# Designing a minibinder against DnaK

How does a small helical protein grip a surface where oily side chains, charges and exposed backbone lie close together? Covering nonpolar groups is favorable, but stripping water from polar ones is costly unless they find new partners. That is the problem posed by this loop-and-helix site on the chaperone DnaK from Peptoniphilus.

Target sequence (possibly a single domain): MIEKEEVEELCKLIEINKKNKFKGKLKVGVDLGTSNIVLVVLDSRNKLIAAKSCKSKVVKDGIVVDYIQAVQVVRKLKLELEEELNTTLDVASCAIPPGIHKSSIRIIENVVESSGFKVSVVLDEPTAAATVLEIKEGAIVDLGGGTTGISILNDSKIIFTADEPTGGSHMTLTIAGYYNIDFDEAEKIKIDMKREREVFVIIKPVLEKMAYITKNFIKDFSVNKIYLVGGASNFNGIEEIFNTITGIKTERAKNPHLITPLGIAKNC

Starting binder, 84 residues: QRLSEIARFFLFLAHALKQFAPDDPEAQELARRARRGEVSQSSMDAVDRIIERHGLDWDDVLAALRDFYERHGDDSEYYDALIR

Computed backbone of the complex, before any changes:
Amino acid sequence: MIEKEEVEELCKLIEINKKNKFKGKLKVGVDLGTSNIVLVVLDSRNKLIAAKSCKSKVVKDGIVVDYIQAVQVVRKLKLELEEELNTTLDVASCAIPPGIHKSSIRIIENVVESSGFKVSVVLDEPTAAATVLEIKEGAIVDLGGGTTGISILNDSKIIFTADEPTGGSHMTLTIAGYYNIDFDEAEKIKIDMKREREVFVIIKPVLEKMAYITKNFIKDFSVNKIYLVGGASNFNGIEEIFNTITGIKTERAKNPHLITPLGIAKNC
Amino acid sequence: QRLSEIARFFLFLAHALKQFAPDDPEAQELARRARRGEVSQSSMDAVDRIIERHGLDWDDVLAALRDFYERHGDDSEYYDALIR
Repeated sequence: MIEKEEVEELCKLIEINKKNKFKGKLKVGVDLGTSNIVLVVLDSRNKLIAAKSCKSKVVKDGIVVDYIQAVQVVRKLKLELEEELNTTLDVASCAIPPGIHKSSIRIIENVVESSGFKVSVVLDEPTAAATVLEIKEGAIVDLGGGTTGISILNDSKIIFTADEPTGGSHMTLTIAGYYNIDFDEAEKIKIDMKREREVFVIIKPVLEKMAYITKNFIKDFSVNKIYLVGGASNFNGIEEIFNTITGIKTERAKNPHLITPLGIAKNC
Repeated sequence: QRLSEIARFFLFLAHALKQFAPDDPEAQELARRARRGEVSQSSMDAVDRIIERHGLDWDDVLAALRDFYERHGDDSEYYDALIR
């Protein structure tokens, strides 16, 4: 498991609403996530100063599905941070999933602009992850709810991306079939920490399928390490499955939900 | 039936586009489809074509979109007019 002290510090800043001392101009990473909007404030040397998170469902599948709420939440968090820091926050960066529609990119950028920021950088989400995890070469495998996203980096550049419709919902369906229960009941079982060993045995074939899919996508590339991110990567033993099937050293990230917002801010 | 947030977004965006390209049949069709909740990635393709066809400035279009939301986001009378 990859642990970054900075990501753990960010987690604490959000939990206790901590503000660090700073000098000079600040920059902000704005993460318009599918479950949360997160603002991360850094100084010009990328020192963590402050952060705020708010639950909101404003983006789905790379599309801003609630434009006015997106603007209102970002503006609210911006103003709260400005008051608490006793300064203005003028410049922000944001991120997009790779391969989204050109107009969707501009709309995401506009949400951040309409909230009172000048947007300095719009970056790909795998670049944000690569920044925090310090990945110059390798494969980033994002195990999401509905898809497995694969990005290959070489010389700090994304050289390949792919998506496969296999994800956390496939695990839930496998559990549902195993116990002959509905999807919602199976979802509760999947996330129950008391039943982790039981669940792992049931979903292991799905994890093996994801590892084989990954192997097939990366086979024509020189990949020396796999980095697992995304909520569906939170299973003890998943690294070994990927390592065994792909033959490539595999590690999962701790606190994967905070990697993107920190990486967005670092690229501002 | 009540429109989803994304259908409402495309409806307002179509009307913002019509401020700058009032006779564009694709903008009119985009509005019609959004009223029926028929929105998808092809809706964004239409937006791109309209922007390029008329040389529109995205900043102007999105300012108009924002103005629609700020003036009329919860206004049922204005909403009804857009739906027609």

All structures here are computed, and every effect described rests on a prediction model's rating of the interface, with nothing measured. Each round mutates the binder and is compared with the best design so far.

## Round 1: Phe9Trp

Problem: What does a larger ring do in helix 1?

Solution: Computed binding goes down. Phe9 rests against target Tyr67 and Ile107, whereas the tryptophan variant cannot be placed reliably. The indole may be too bulky, and Phe9 stays.

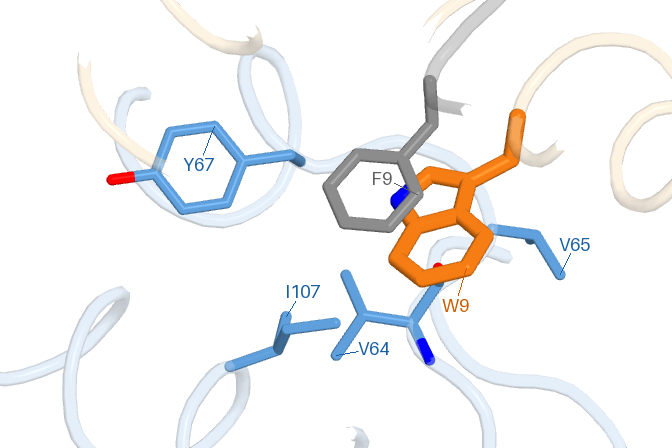
Phe9Trp near target Val65, Tyr67 and Ile107, with the old side chain gray, the new one orange and target residues blue. In every panel, a dashed line is a polar contact in that particular model; the discussion ignores those that don't recur across predictions.

## Round 2: Trp58Phe

Problem: What does a smaller ring do in helix 4?

Solution: It is predicted to improve binding greatly. Phe58 keeps tryptophan's contacts with target Ser103 and Arg106 and adds Ile107, suggesting a closer fit against that helix. Binder Glu5 also leaves the like-charged target Asp66 and pairs with target Lys60. Phe58 is carried forward.

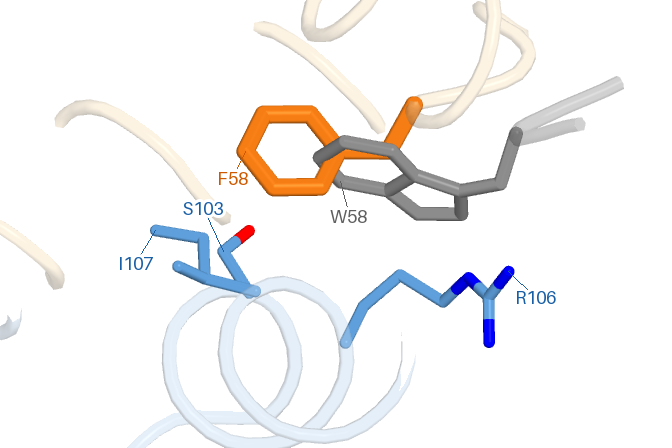
Trp58Phe beside target Ser103, Arg106 and Ile107.

## Round 3: Asp48Asn + Arg66Lys

Problem: How do two conservative polar swaps fare?

Solution: Computed binding falls sharply, and the pose becomes uncertain. Asp48 had hydrogen-bonded to target Ser103 and the backbone of Lys102 and Ser103, while Arg66 bonded to target Tyr67. Either swap could be responsible, and both are dropped.

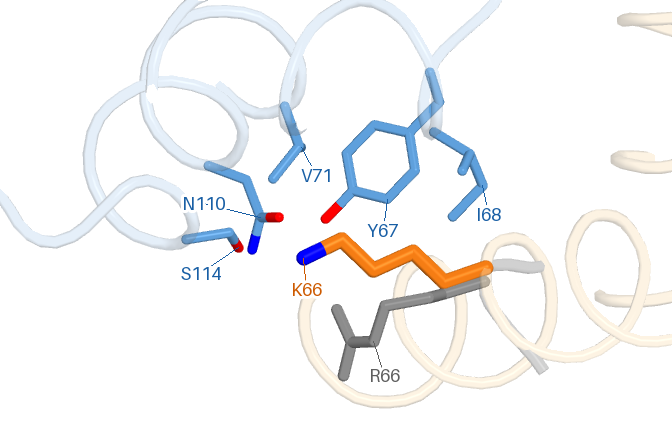
Arg66Lys overlaid on the earlier pose, near target Tyr67 and Ile68.

## Round 4: Phe9Leu + Phe58Trp

Problem: What if one side chain shrinks while another grows?

Solution: The pair is predicted to impair binding severely, leaving no dependable pose. Phe9 had covered target Ile63, Val65 and Ile107, which leucine may fill less well. However, position 58 also reverts to the less favored tryptophan, so leucine's share is unknown. Both phenylalanines stay.

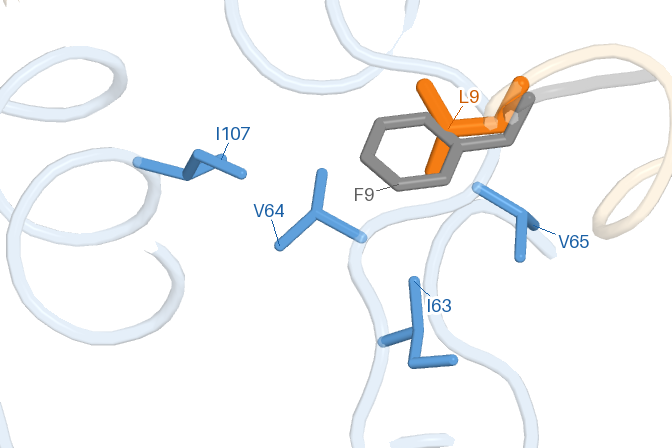
Phe9Leu overlaid on the earlier pose, near target Ile63, Val65 and Ile107.

## Round 5: Glu5Phe + Asp59Tyr

Problem: What happens when two acids become aromatic?

Solution: Computed binding drops steeply. Glu5 and Asp59 had formed salt bridges with target Lys60 and Arg106, respectively. Neutral rings cannot replace that charge pairing, which may explain why the variant finds no convincing position. It is discarded.

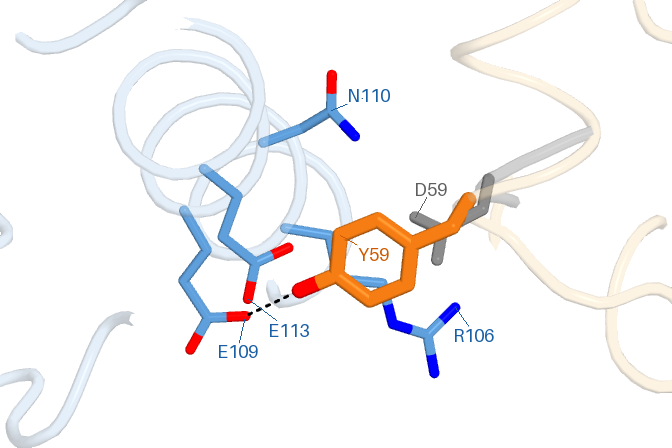
Asp59Tyr near target Arg106, Asn110 and Glu113.

## Round 6: Asp59Leu

Problem: How does leucine fare at position 59 of helix 4?

Solution: It is predicted to impair binding. The salt bridge to target Arg106 disappears, and Leu59 only grazes target Asn110. Binder Gln41 gains hydrogen bonds, but Glu5 loses its bridge to target Lys60. Charge appears useful here, so Asp59 remains.

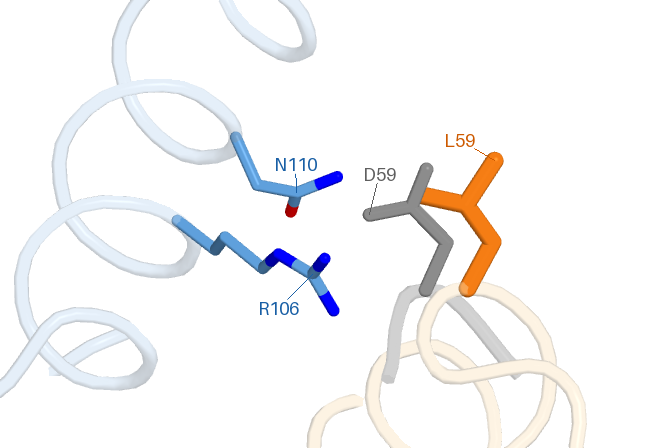
Asp59Leu beside target Arg106 and Asn110.

## Round 7: Arg66Ala + Tyr69Gln

Problem: What follows from trimming two side chains in helix 4?

Solution: Computed binding goes up. Ala66 loses arginine's hydrogen bond but still sits against target Tyr67 and Ile68. Gln69 gives up tyrosine's packing on target Ile68, keeps a hydrogen bond to the Val65 backbone and adds one to the Tyr67 backbone. Less bulk and an amide may suit this edge, though their contributions cannot be separated. Both are kept.

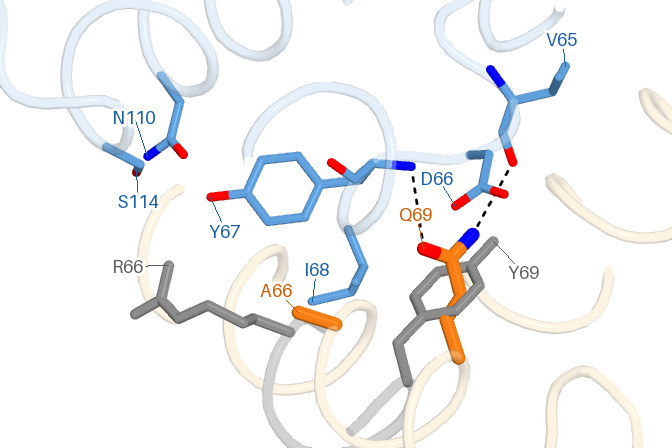
Arg66Ala + Tyr69Gln near target Val65, Tyr67 and Ile68.

## Round 8: Gln41Trp

Problem: What does an indole do at position 41 of helix 3?

Solution: Computed binding goes down. Gln41 touches target Ile63, while Trp41 also covers Asp61 and Gly62 and hydrogen-bonds to the Asp61 backbone. These added contacts do not explain the decline. Gln41 is retained.

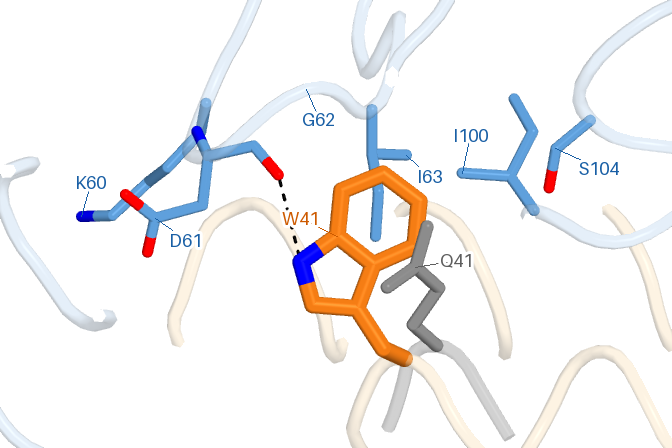
Gln41Trp beside target Asp61, Gly62 and Ile63.

## Round 9: Ile6Gly + Phe58Ser

Problem: How do small residues fare in helices 1 and 4?

Solution: They are predicted to impair binding greatly, and no trustworthy pose emerges. Ile6 had leaned on target Lys60 and Ile63, and Phe58 on target Ser103, Arg106 and Ile107. The pair strips away nonpolar surface, and glycine may also loosen its helix. Neither is kept.

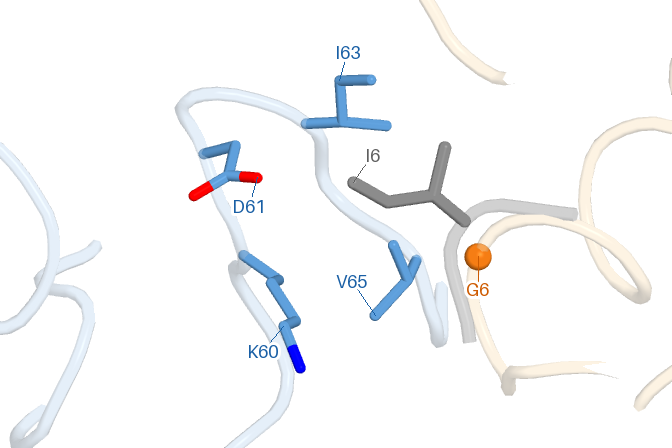
Ile6Gly overlaid on the earlier pose, near target Lys60 and Ile63.

## Round 10: Phe10Met + Met44His

Problem: What if a ring leaves helix 1 and another enters helix 3?

Solution: Computed binding goes far down. Met10 loses phenylalanine's hold on target Ile63. His44 retains target His101 but loses Ser103 and Ser104. Binder Ile6, Phe9 and Gln41 also leave target Ile63, so uncovering it is a plausible cost. The pair is set aside.

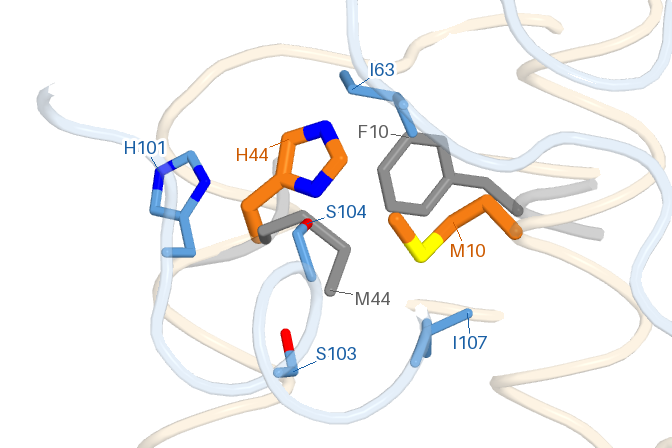
Phe10Met + Met44His near target Ile63, His101, Ser103 and Ser104.

## Round 11: Asp48Ile

Problem: How does a branched hydrocarbon fare at position 48?

Solution: A large loss of binding is predicted. Ile48 touches target Ser103 but makes none of aspartate's hydrogen bonds to that residue or the Lys102 backbone. These residues begin a helix, where exposed backbone NH groups typically welcome a carboxylate. Asp48 probably serves as a cap, and it stays.

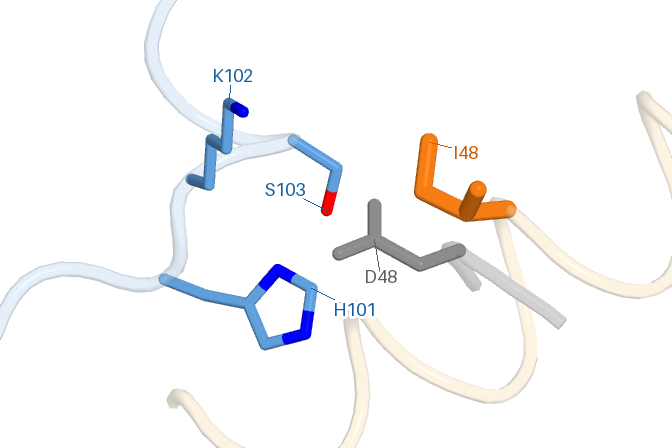
Asp48Ile beside target His101, Lys102 and Ser103.

## Round 12: Ser42Asn + Asp48Glu

Problem: What do two longer polar side chains do in helix 3?

Solution: Together they are predicted to impair binding. Asn42 loses serine's faint contact with target His101. Glu48 forms a salt bridge with target Lys102 but loses the capping hydrogen bonds, suggesting that reach matters as well as charge. Its effect is not isolated, and neither mutation is adopted.

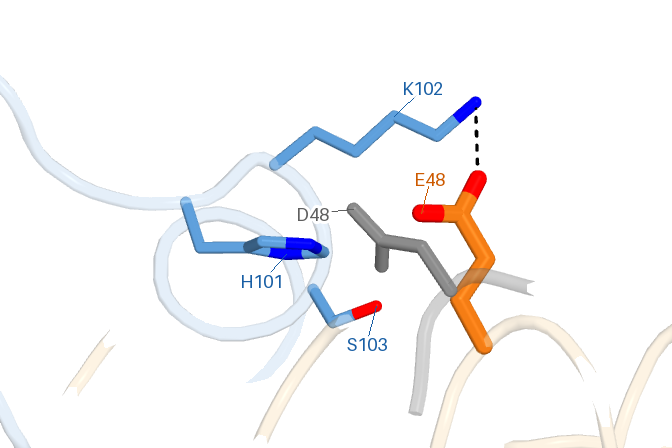
Asp48Glu beside target His101, Lys102 and Ser103.

## Round 13: Glu5Met + Asp48Tyr

Problem: How do methionine and tyrosine fare in place of acids?

Solution: Computed binding plunges, with no reliable pose. Met5 cannot form a salt bridge with target Lys60, and Tyr48 is probably too large to cap the helix at target Lys102 and Ser103. Both acids are retained.

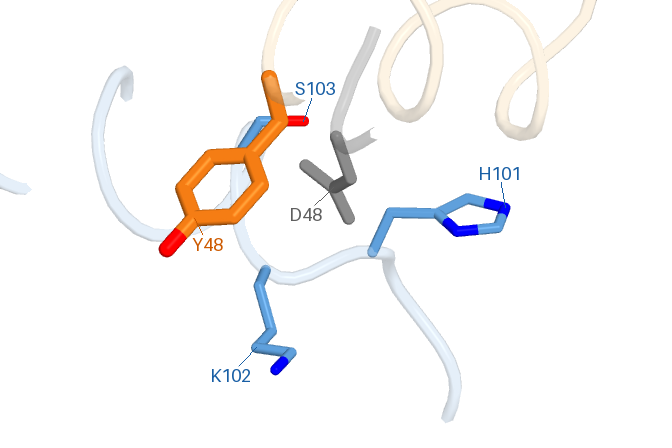
Asp48Tyr near target His101, Lys102 and Ser103.

## Round 14: Phe9Lys + Asp59His

Problem: What do basic side chains do in helices 1 and 4?

Solution: The pair is predicted to impair binding heavily, and the binder's placement becomes doubtful. Lys9 would bring charge to the oily target Ile63, Val65 and Ile107. His59 removes the acid that engaged target Arg106 and Asn110. Either could be costly, and both are rejected.

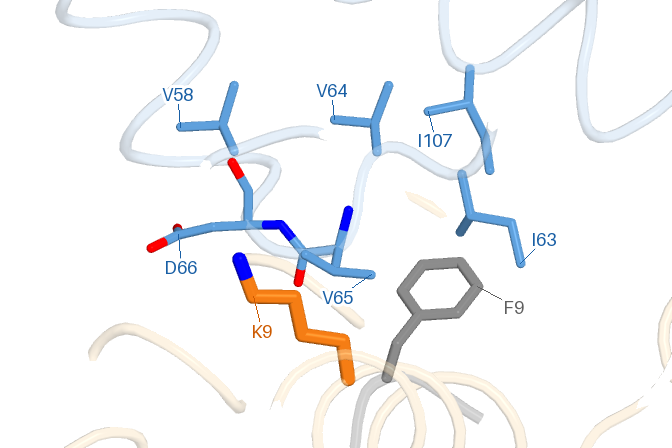
Phe9Lys overlaid on the earlier pose, near target Ile63, Val65 and Ile107.

## Round 15: Val47Leu

Problem: What does one extra carbon do at position 47?

Solution: Computed binding goes down sharply. Leu47 presses on target Ser103, which valine only brushes, while binder Ile6, Phe10 and Gln41 lose target Ile63. The longer side chain may nudge the binder off that loop. Val47 stays.

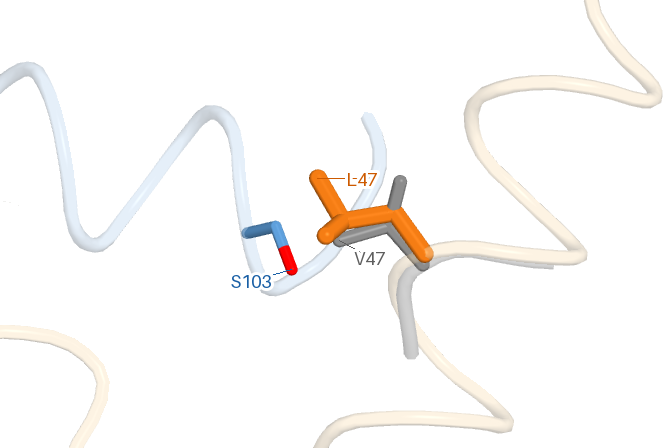
Val47Leu beside target Ser103.

## Round 16: Met44Phe + Asp45Ala

Problem: What if neighbors in helix 3 gain a ring and lose a charge?

Solution: The combination is predicted to improve binding. Phe44 keeps methionine's contacts with target His101, Ser103 and Ser104 and adds Ile63 and Ile107, apparently bridging loop and helix. Ala45 gives up aspartate's hydrogen bond to target His101, while binder Gln41 gains bonds to target Ser104 and the Gly62 backbone. Neither mutation is tested alone, and both are carried forward.

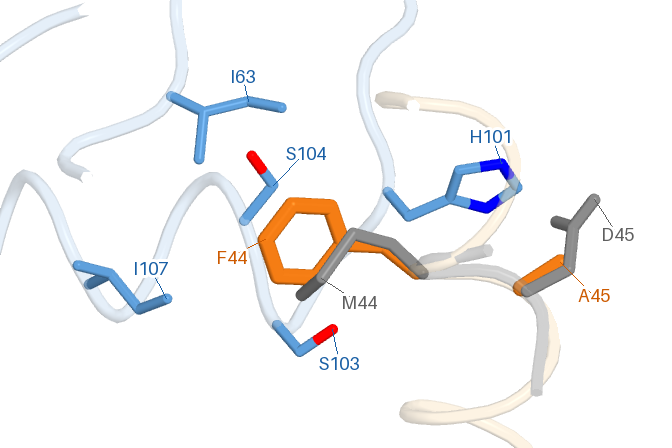
Met44Phe + Asp45Ala near target Ile63, His101, Ser103, Ser104 and Ile107.

## Round 17: Asp48Leu + Ala66Met

Problem: How do larger nonpolar residues fare at positions 48 and 66?

Solution: Computed binding falls a long way, and the pose is unresolved. Leu48 cannot supply the hydrogen bonds to target Lys102 and Ser103, and Met66 may crowd target Tyr67 and Ile68, where alanine fits. The pair is dropped.

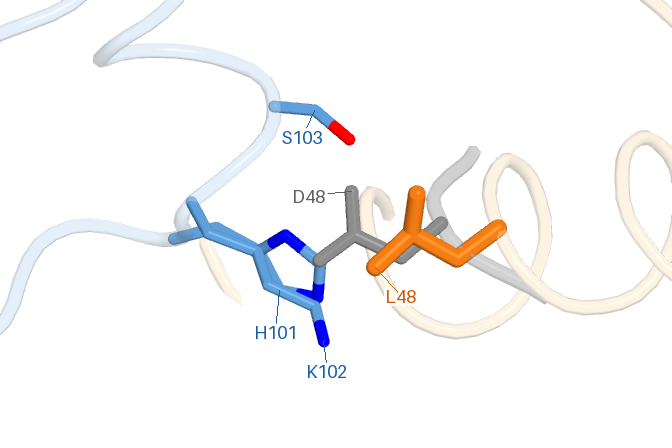
Asp48Leu near target His101, Lys102 and Ser103.

## The resulting design

The best design overall comes from round 16 and carries Met44Phe + Asp45Ala + Trp58Phe + Arg66Ala + Tyr69Gln. It is predicted to bind far better than the starting binder, with a confidently modelled interface.

Final sequence: QRLSEIARFFLFLAHALKQFAPDDPEAQELARRARRGEVSQSSFAAVDRIIERHGLDFDDVLAALADFQERHGDDSEYYDALIR

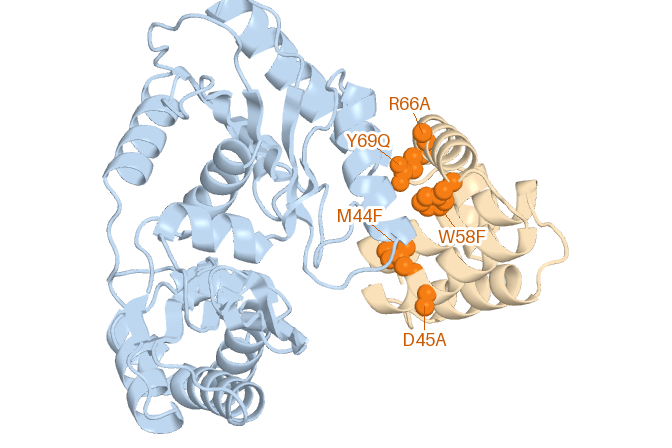
The final complex, with the target pale blue, the binder pale orange and side chains that differ from the start as orange spheres.

## What this target wants

The predictions favor a nonpolar center, with binder Phe9, Phe44 and Phe58 gathered around target Ile107. Binder Ile6, Phe9 and Phe44 cover target Ile63, and Leu62 lies against target Ile107 and Asn110.

Around that center, they favor well-placed polar groups. Binder Asp48 matches the helix start at target Lys102 and Ser103, and every variant replacing it is predicted to bind worse. Binder Glu5 and Asp59 pair with target Lys60 and Arg106. Glutamines at 41 and 69 bond to the target's backbone, and the small Ala66 fits beside target Tyr67 and Ile68.

The predictions argue against tryptophan at binder positions 9, 41 and 58, leucine at 47, and nonpolar replacements for Asp48 or Asp59. Added contacts do not guarantee a predicted gain, especially when target Ile63 is left uncovered.